Interviewer: The target is a sigma factor-like helix-turn-helix DNA-binding protein from Paenibacillaceae, with this sequence: MMNKDPFYGARTYAVQYQLDHTKGVRKLLSDRYLIAERRYKGDTDASDILIDLSRAIDMASLSDKQAEAVALVYGYWQLTQQEAGQVMQVSQKQVSTYLTGAIRAITAVFKEWEYGQIIVELAWEEEADYVAESGSNPYSIHS

The starting design is a 70-residue minibinder: MSEEELLELWAIAIRALDAAEYGEDEVSPEEMIEELERAVEVLKGVDSEEAREFLEEAEEALELMKEKYQ

Predicted starting complex, target first:
Amino acid sequence: MMNKDPFYGARTYAVQYQLDHTKGVRKLLSDRYLIAERRYKGDTDASDILIDLSRAIDMASLSDKQAEAVALVYGYWQLTQQEAGQVMQVSQKQVSTYLTGAIRAITAVFKEWEYGQIIVELAWEEEADYVAESGSNPYSIHS
Amino acid sequence: MSEEELLELWAIAIRALDAAEYGEDEVSPEEMIEELERAVEVLKGVDSEEAREFLEEAEEALELMKEKYQ
């Protein structure tokens, strides 16, 4: 059984995502970075869902603007919609329109794949904080 | 209702959820709440599964905004 991380003897917690609903897909997108950083190393379901999310985004056939908005708001940088609008040189309202179109398309892919509820096990935050300084949001901390 | 109109109503909810969590927005919380209230009323009148999903998020956003700013 490989449910123990040798780092720290970490405690874990479960998060659920209902992938046949837009709310669940939005939650998964919001947690994408968190899952990638903190997934329990024995949890192949967490790794599988990150791979499937990438494949669903590819299959959603997003426009360049939709893909950019997703990458800025739901990717590594985790910008607010206002900050993303500044980067993209569009209004915040336009960012939210790109995001909703993208989330709807991604959800349609998960529905076609017959996904439902997925449960992912994550390590507690305190194990990761001091290591990831260079990966911080470039607009607020790292320059 | 057209697909574009439905997505615009949902975008109001998604923008409000972002503002409720991070406290940043181009418009005042009062304006967002008014816009959300209108979006909720319109979504209630649409008979589709997709509109019901968007309505759920819009109502959640409205509740969070009222709790935070009222």
């Amino acid at each position: 059984m490989m449910n123990k991380d040798p780092f720290y003897g970490a405690r874990t917690y479960a998060v659920q995502y209902q992938l046949d609903h837009t709310k669940g897909v939005r939650k998964l997108l919001s947690d994408r970075y968190l899952i990638a950083e903190r997934r329990y190393k024995g949890d192949t379901d967490a790794s599988d869902i990150l791979i499937d999310l990438s494949r669903a985004i590819d299959m959603a056939s997003l426009s360049d603007k939709q893909a950019e908005a997703v990458a800025l708001v739901y990717g590594y940088w985790q910008l607010t919609q206002q900050e993303a609008g500044q980067v993209m040189q569009v209004s915040q309202k336009q960012v939210s329109t790109y995001l909703t179109g993208a989330i709807r398309a991604i959800t349609a892919v998960f529905k076609e794949w017959e996904y439902g509820q997925i449960i992912v096990e994550l390590a507690w935050e305190e194990e990761a904080d001091y290591v990831a300084e260079s990966g911080s949001n470039p607009y607020s901390i790292h320059s | 209702m057209s697909e574009e109109e439905l997505l615009e109503l949902w975008a109001i909810a998604i923008r409000a959820l972002d503002a409720a969590e991070y406290g940043e927005d181009e418009v005042s919380p009062e304006e967002m709440i008014e816009e959300l209230e209108r979006a909720v009323e319109v979504l209630k009148g649409v008979d589709s599964e997709e509109a019901r999903e968007f309505l759920e998020e819009a109502e959640e956003a409205l509740e969070l905004m009222k709790e935070k700013y009222q």

Where do they meet?

Designer: The site is mostly helical. Binder helix 1 lies across the target's Thr22, Ser96, Thr100 and Ile103 and reaches Gln81, and the following loop meets Gln92. Binder glutamates pair with the target's Lys23, Arg26, Lys93 and Arg104. All structures and binding changes here are computed, and none is confirmed by measurement. Each mutant is compared with the template, the best design so far.

Interviewer: What does E57Q do in binder helix 3?

Designer: Predicted affinity decreases sharply. Glu57 rests against the target's Lys23 and forms a salt bridge with Arg26, whereas the mutant has no reliable bound pose. Glutamine is about the same size but neutral, so the negative charge probably matters.

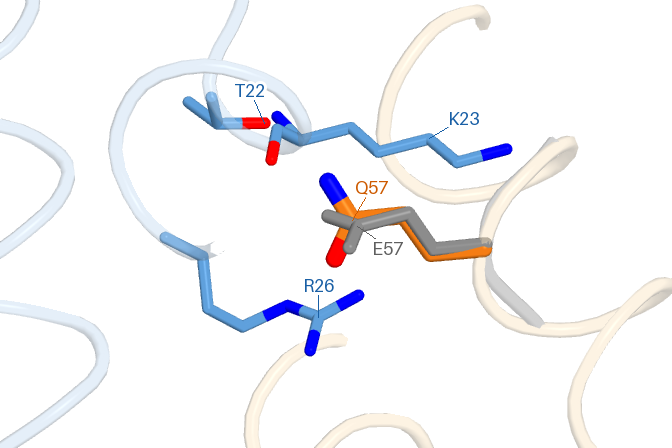
E57Q is overlaid on the template's pose, with the old side chain gray, the new one orange and target Thr22, Lys23 and Arg26 blue. Only one of the repeated predictions is pictured each time, with dashes for its possible hydrogen bonds; the text counts only contacts that most of the models share.

Interviewer: And E50R, in the same helix?

Designer: It is predicted to diminish binding greatly. Glu50 makes a salt bridge with the target's Arg104, and the mutant cannot be placed with confidence. Reversing the charge likely turns attraction into repulsion.

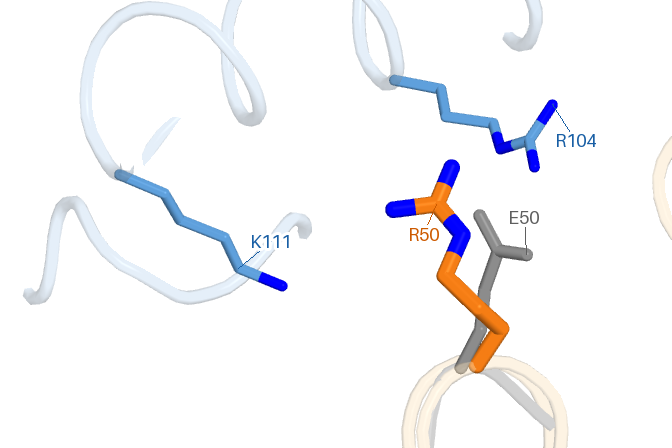
E50R is overlaid on the template's pose beside target Arg104 and Lys111.

Interviewer: What about E3W, near the start of binder helix 1?

Designer: That brings a large decrease in predicted affinity. Glu3 also lies against the target's Arg104 and pairs with its charge. Tryptophan can stack on arginine in principle, but no dependable complex emerges, suggesting that a bulky ring cannot replace this salt bridge.

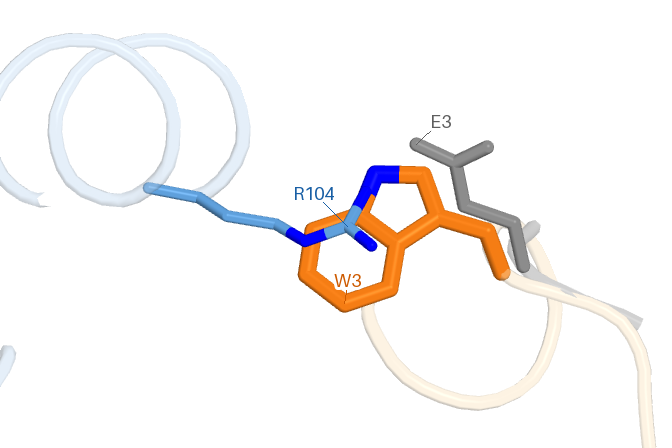
E3W is overlaid on the template's pose beside target Arg104.

Interviewer: Suppose the binder takes E3I and L17I in helix 1, plus E60R in helix 3.

Designer: Predicted affinity decreases steeply. In the template, Glu3 pairs with target Arg104, Leu17 grazes target Arg26, and Glu60 pairs with target Lys23. The mutant's placement is uncertain. Removing one negative charge and reversing another plausibly suits this basic surface poorly, though no single edit can be blamed.

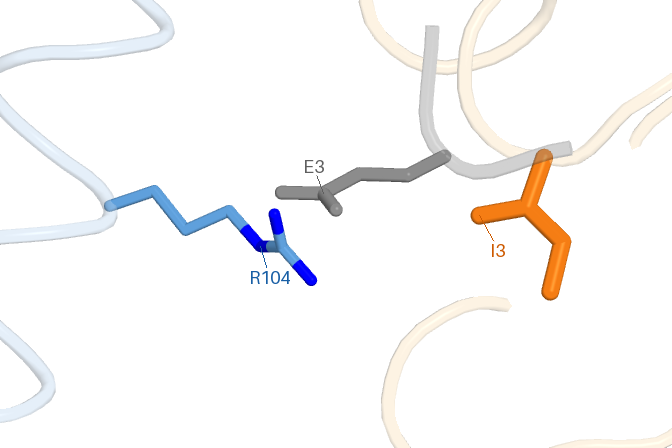
E3I is shown on the template's pose near target Arg104.

Interviewer: How does E53L fare in binder helix 3?

Designer: Predicted affinity is essentially unchanged, so the template stays. Leucine leans on the target's His21 as glutamate does, which suggests that this contact needs no charge. Elsewhere, binder Asp25 loses its hydrogen bond to target Gln92, and binder Glu35 its salt bridge to target Lys93, at no evident net cost.

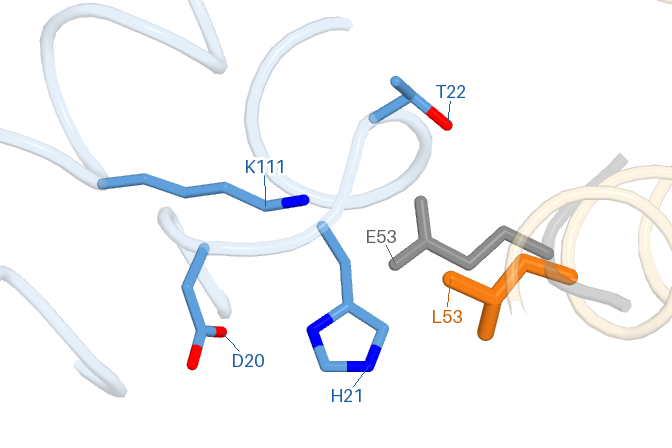
E53L is shown with target Asp20, His21, Thr22 and Lys111.

Interviewer: What happens with R15K and D18E in binder helix 1, together with E57Q?

Designer: The combination is predicted to diminish binding severely. Arg15 lies against the target's Gln92 and the like-charged Lys93, Asp18 hydrogen-bonds to the backbone of target Gln81, and Glu57 pairs with target Arg26. The mutant finds no convincing pose. Since E57Q alone is very damaging, this says little about the other edits.

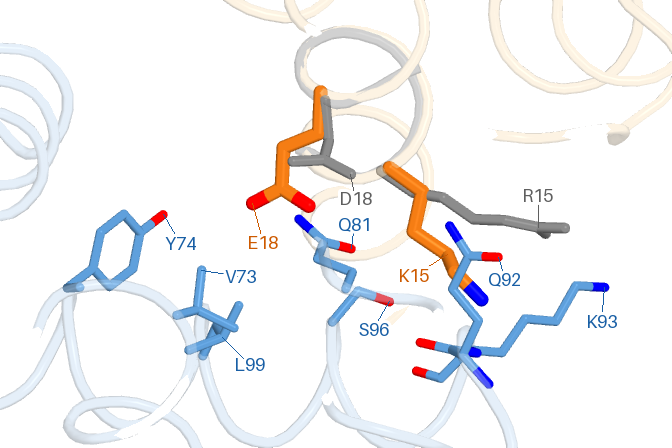
R15K and D18E are overlaid on the template's pose near target residues including Gln81, Gln92, Lys93 and Ser96.

Interviewer: And A11M, midway along binder helix 1?

Designer: Predicted affinity decreases greatly. Ala11 sits against the target's Ser96, and with methionine the bound arrangement becomes uncertain. The helices probably approach so closely here that a methyl group fits and a long side chain does not.

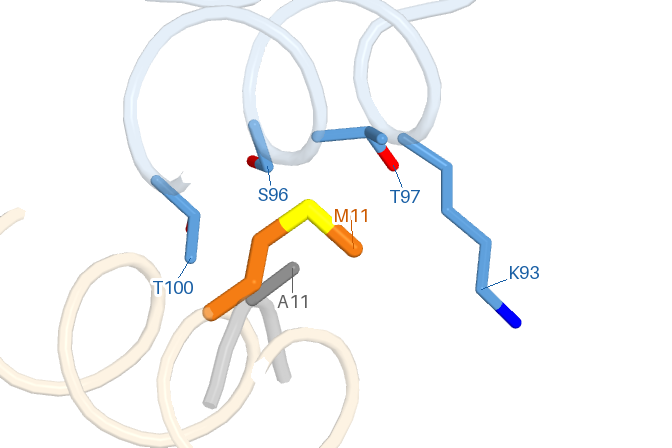
A11M is shown with target Lys93, Ser96, Thr97 and Thr100.

Interviewer: What does E35Q do in binder helix 2?

Designer: It leaves predicted affinity about level and is not kept. Glu35 forms a salt bridge with the target's Lys93, while glutamine makes no lasting contact. That pairing appears dispensable, in contrast to the one removed by the same substitution at binder position 57.

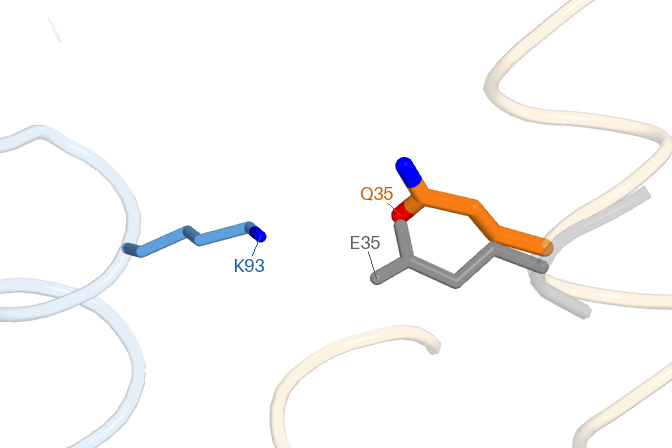
E35Q is shown with target Lys93.

Interviewer: What about W10S in binder helix 1?

Designer: It is predicted to diminish binding. Trp10 covers the target's Thr22, Thr100 and Ile103, and the mutant has no trustworthy pose. Small, polar serine presumably cannot bury the nonpolar surface that the broad ring spans.

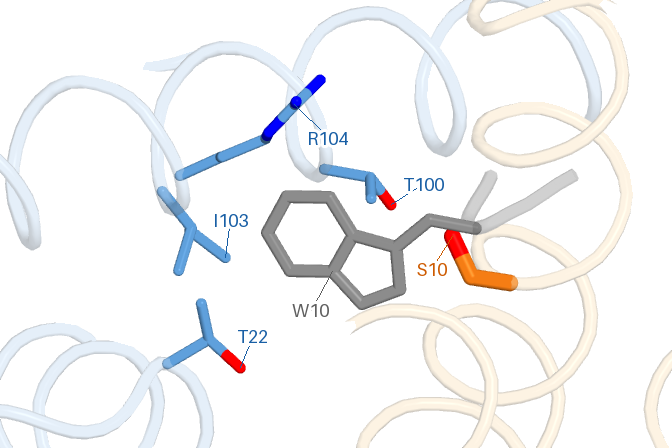
W10S is shown with target Thr22, Thr100, Ile103 and Arg104.

Interviewer: Suppose the binder takes L17Y in helix 1, with F54Y and E60S in helix 3.

Designer: Predicted affinity increases, and this mutant becomes the template. Tyr17 rests on the target's Arg26, which leucine only brushes. Tyr54 keeps phenylalanine's contact with target Thr22, and Ser60 replaces the salt bridge to target Lys23 with a hydrogen bond. Binder Leu7, Ile14 and Glu57 gain packing against target Thr100, Ser96 and Arg26, respectively, while the Glu35 salt bridge disappears. An aromatic ring against arginine is a plausible benefit, but these edits arrive together.

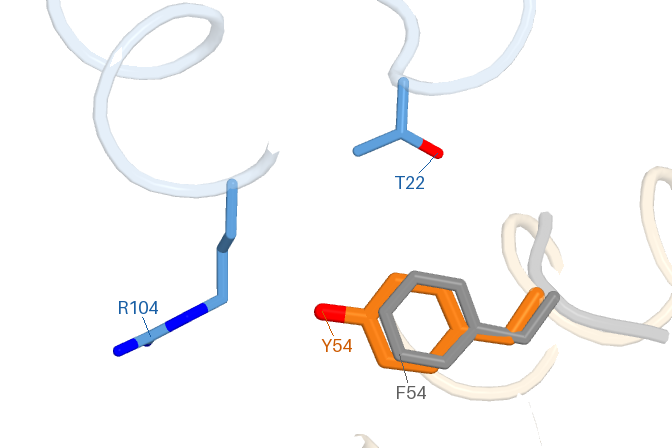
F54Y is shown with target Thr22 and Arg104.

Interviewer: And D25G, in the binder loop after helix 1?

Designer: It is predicted to boost binding and is carried forward. In this template Asp25 only skims the target's Gln92, and glycine has just glancing contact with Gln82 and Gln92, so local contacts explain little. Binder Arg15 does gain a hydrogen bond to target Ser96. Glycine's flexibility may let the loop and helix settle differently.

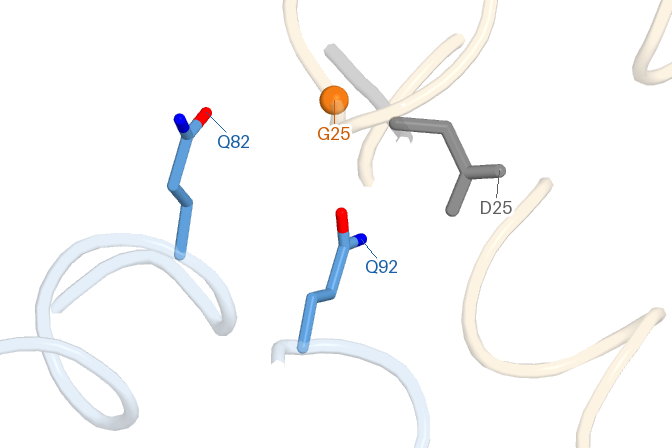
D25G is shown with target Gln82 and Gln92.

Interviewer: What does S60E do, restoring the original residue in binder helix 3?

Designer: Predicted affinity increases, giving a new template. Serine's hydrogen bond to the target's Lys23 gives way to salt bridges with Lys23 and Arg26, probably because glutamate offers both reach and charge. Binder Glu26 gains contact with target Gln82, and binder Glu57 a hydrogen bond to target Thr22, although Ile14 and Glu57 lose their packing against Arg26. This suggests that the earlier combined gain comes from one or both tyrosines.

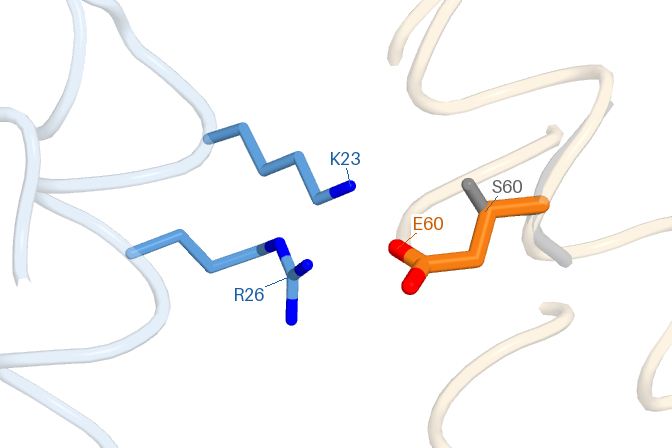
S60E is shown with target Lys23 and Arg26.

Interviewer: How about E56H, a turn away in that helix?

Designer: Predicted affinity decreases, so Glu56 stays. It lies along the target's Lys23 in a salt bridge, whereas histidine holds no steady contact. Binder Glu50 gains packing against target Arg104, and binder Glu57 a hydrogen bond to the Lys23 backbone, but these apparently cannot offset exchanging an acid for a mostly neutral ring.

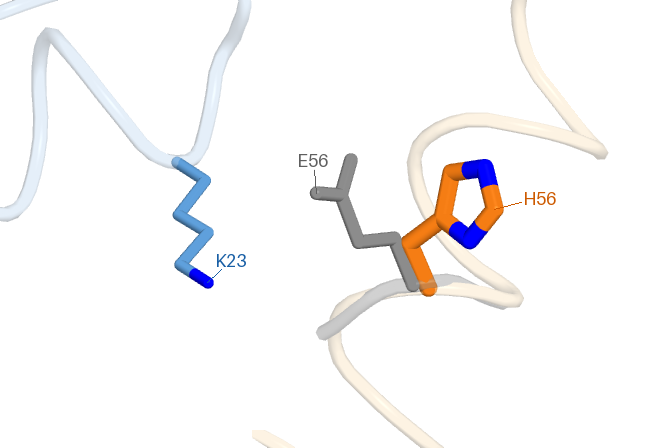
E56H is shown with target Lys23.

Interviewer: And Y17H in binder helix 1?

Designer: Predicted binding hardly changes, and the template keeps tyrosine. Histidine loses the hydrogen bond to the target's Arg26 but still lies against it. Other contacts shift, with binder Ile14 trading target Ser96 for Arg26. Ring packing may matter more here than the hydrogen bond.

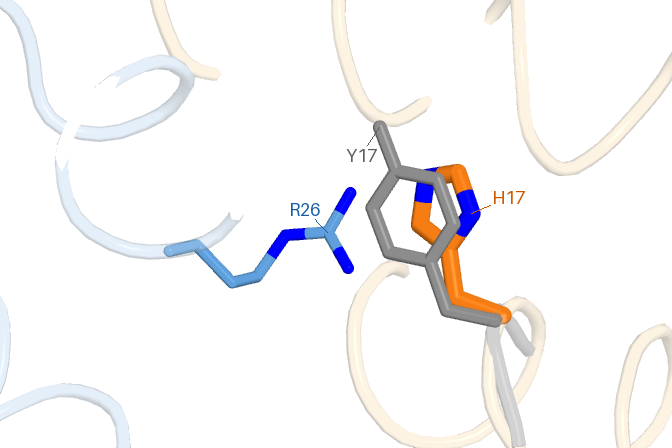
Y17H is shown with target Arg26.

Interviewer: What happens with D18A, at the next binder position?

Designer: It is predicted to diminish binding sharply. Asp18 nestles against the target's Gln81 and hydrogen-bonds to its backbone. Alanine's side chain cannot make that bond, and the mutant lacks a reliable pose, so aspartate probably anchors this end of the helix.

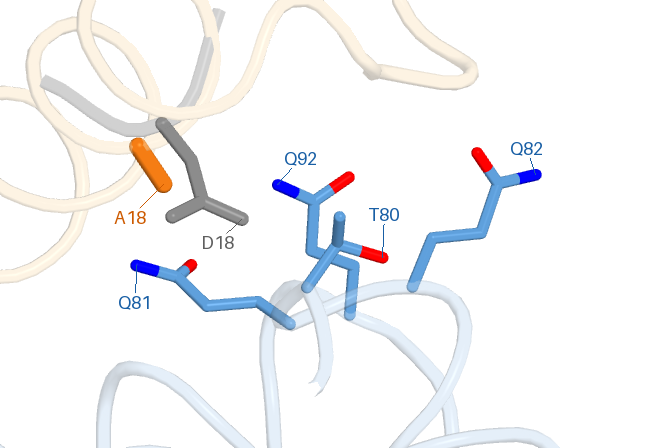
D18A is overlaid on the template's pose near target Thr80, Gln81, Gln82 and Gln92.

Interviewer: What about E26D in the binder loop?

Designer: Predicted affinity stays about the same, and the edit is not adopted. Both acids contact the target's Gln92 and share backbone-mediated hydrogen bonds with it. Glutamate's packing against target Gln82 becomes a hydrogen bond, and the backbone of binder Gly25 bonds there too. The loop seems to accommodate the shorter acid.

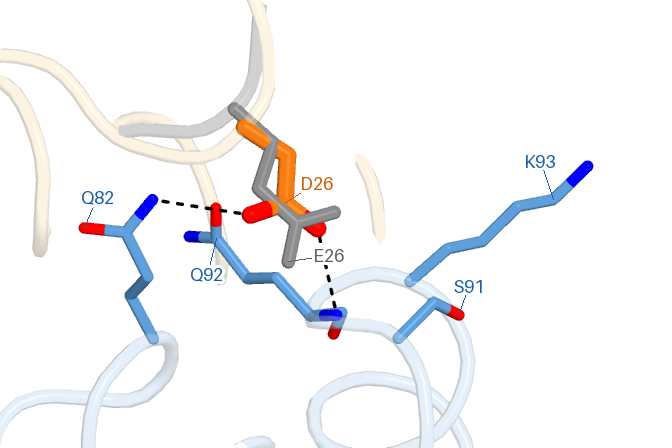
E26D is shown with target Gln82, Ser91, Gln92 and Lys93.

Interviewer: Suppose the binder takes I14L and Y22F in helix 1, with E26Q in the loop.

Designer: There is no appreciable change in predicted affinity, so the template stands. Leu14 keeps the backbone hydrogen bond to target Gln81 and the contact with Thr100, exchanging Ser96 for Arg26 and Leu99. Phe22 meets target Thr80 as tyrosine does. Gln26 still touches target Gln92 but loses the hydrogen bonds. Among other shifts, binder Leu7 gains contact with target Thr100, and binder Glu60 loses its salt bridge to Arg26. Gains and losses may cancel, so the edits need not each be neutral.

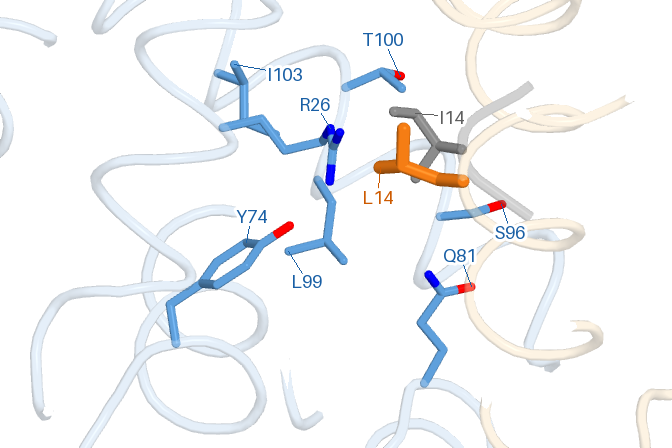
I14L is shown with target residues including Arg26, Gln81, Ser96, Leu99 and Thr100.

Interviewer: Which design comes out best overall?

Designer: The template carrying L17Y, D25G and F54Y, with Glu60 restored. Its predicted affinity is far above the starting design's, and its interface is modelled with confidence. Its sequence is: MSEEELLELWAIAIRAYDAAEYGEGEVSPEEMIEELERAVEVLKGVDSEEAREYLEEAEEALELMKEKYQ

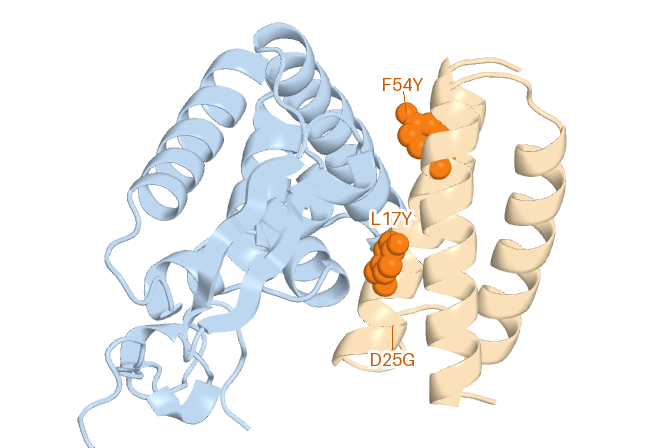
The final complex shows the target in pale blue and the binder in pale orange, with side chains that differ from the start as orange spheres.

Interviewer: So what does this target want from a binder?

Designer: The predictions favor acidic side chains at binder positions 56, 57 and 60, facing the target's Lys23 and Arg26, and at 3 and 50, facing its Arg104. Along binder helix 1, they favor a large aromatic at 10, a small residue at 11, and aspartate at 18 to meet the backbone of target Gln81. They also favor glycine at binder position 25 and, taken together, tyrosines at 17 and 54, with histidine comparable at 17.

Binder positions 26, 35 and 53 look more forgiving, and conservative edits at 14 and 22 are tolerated in combination. The predictions argue against neutralizing or reversing the acids that face target Lys23, Arg26 and Arg104, and against shrinking the binder's Trp10, adding bulk at Ala11 or removing the hydrogen bond from Asp18.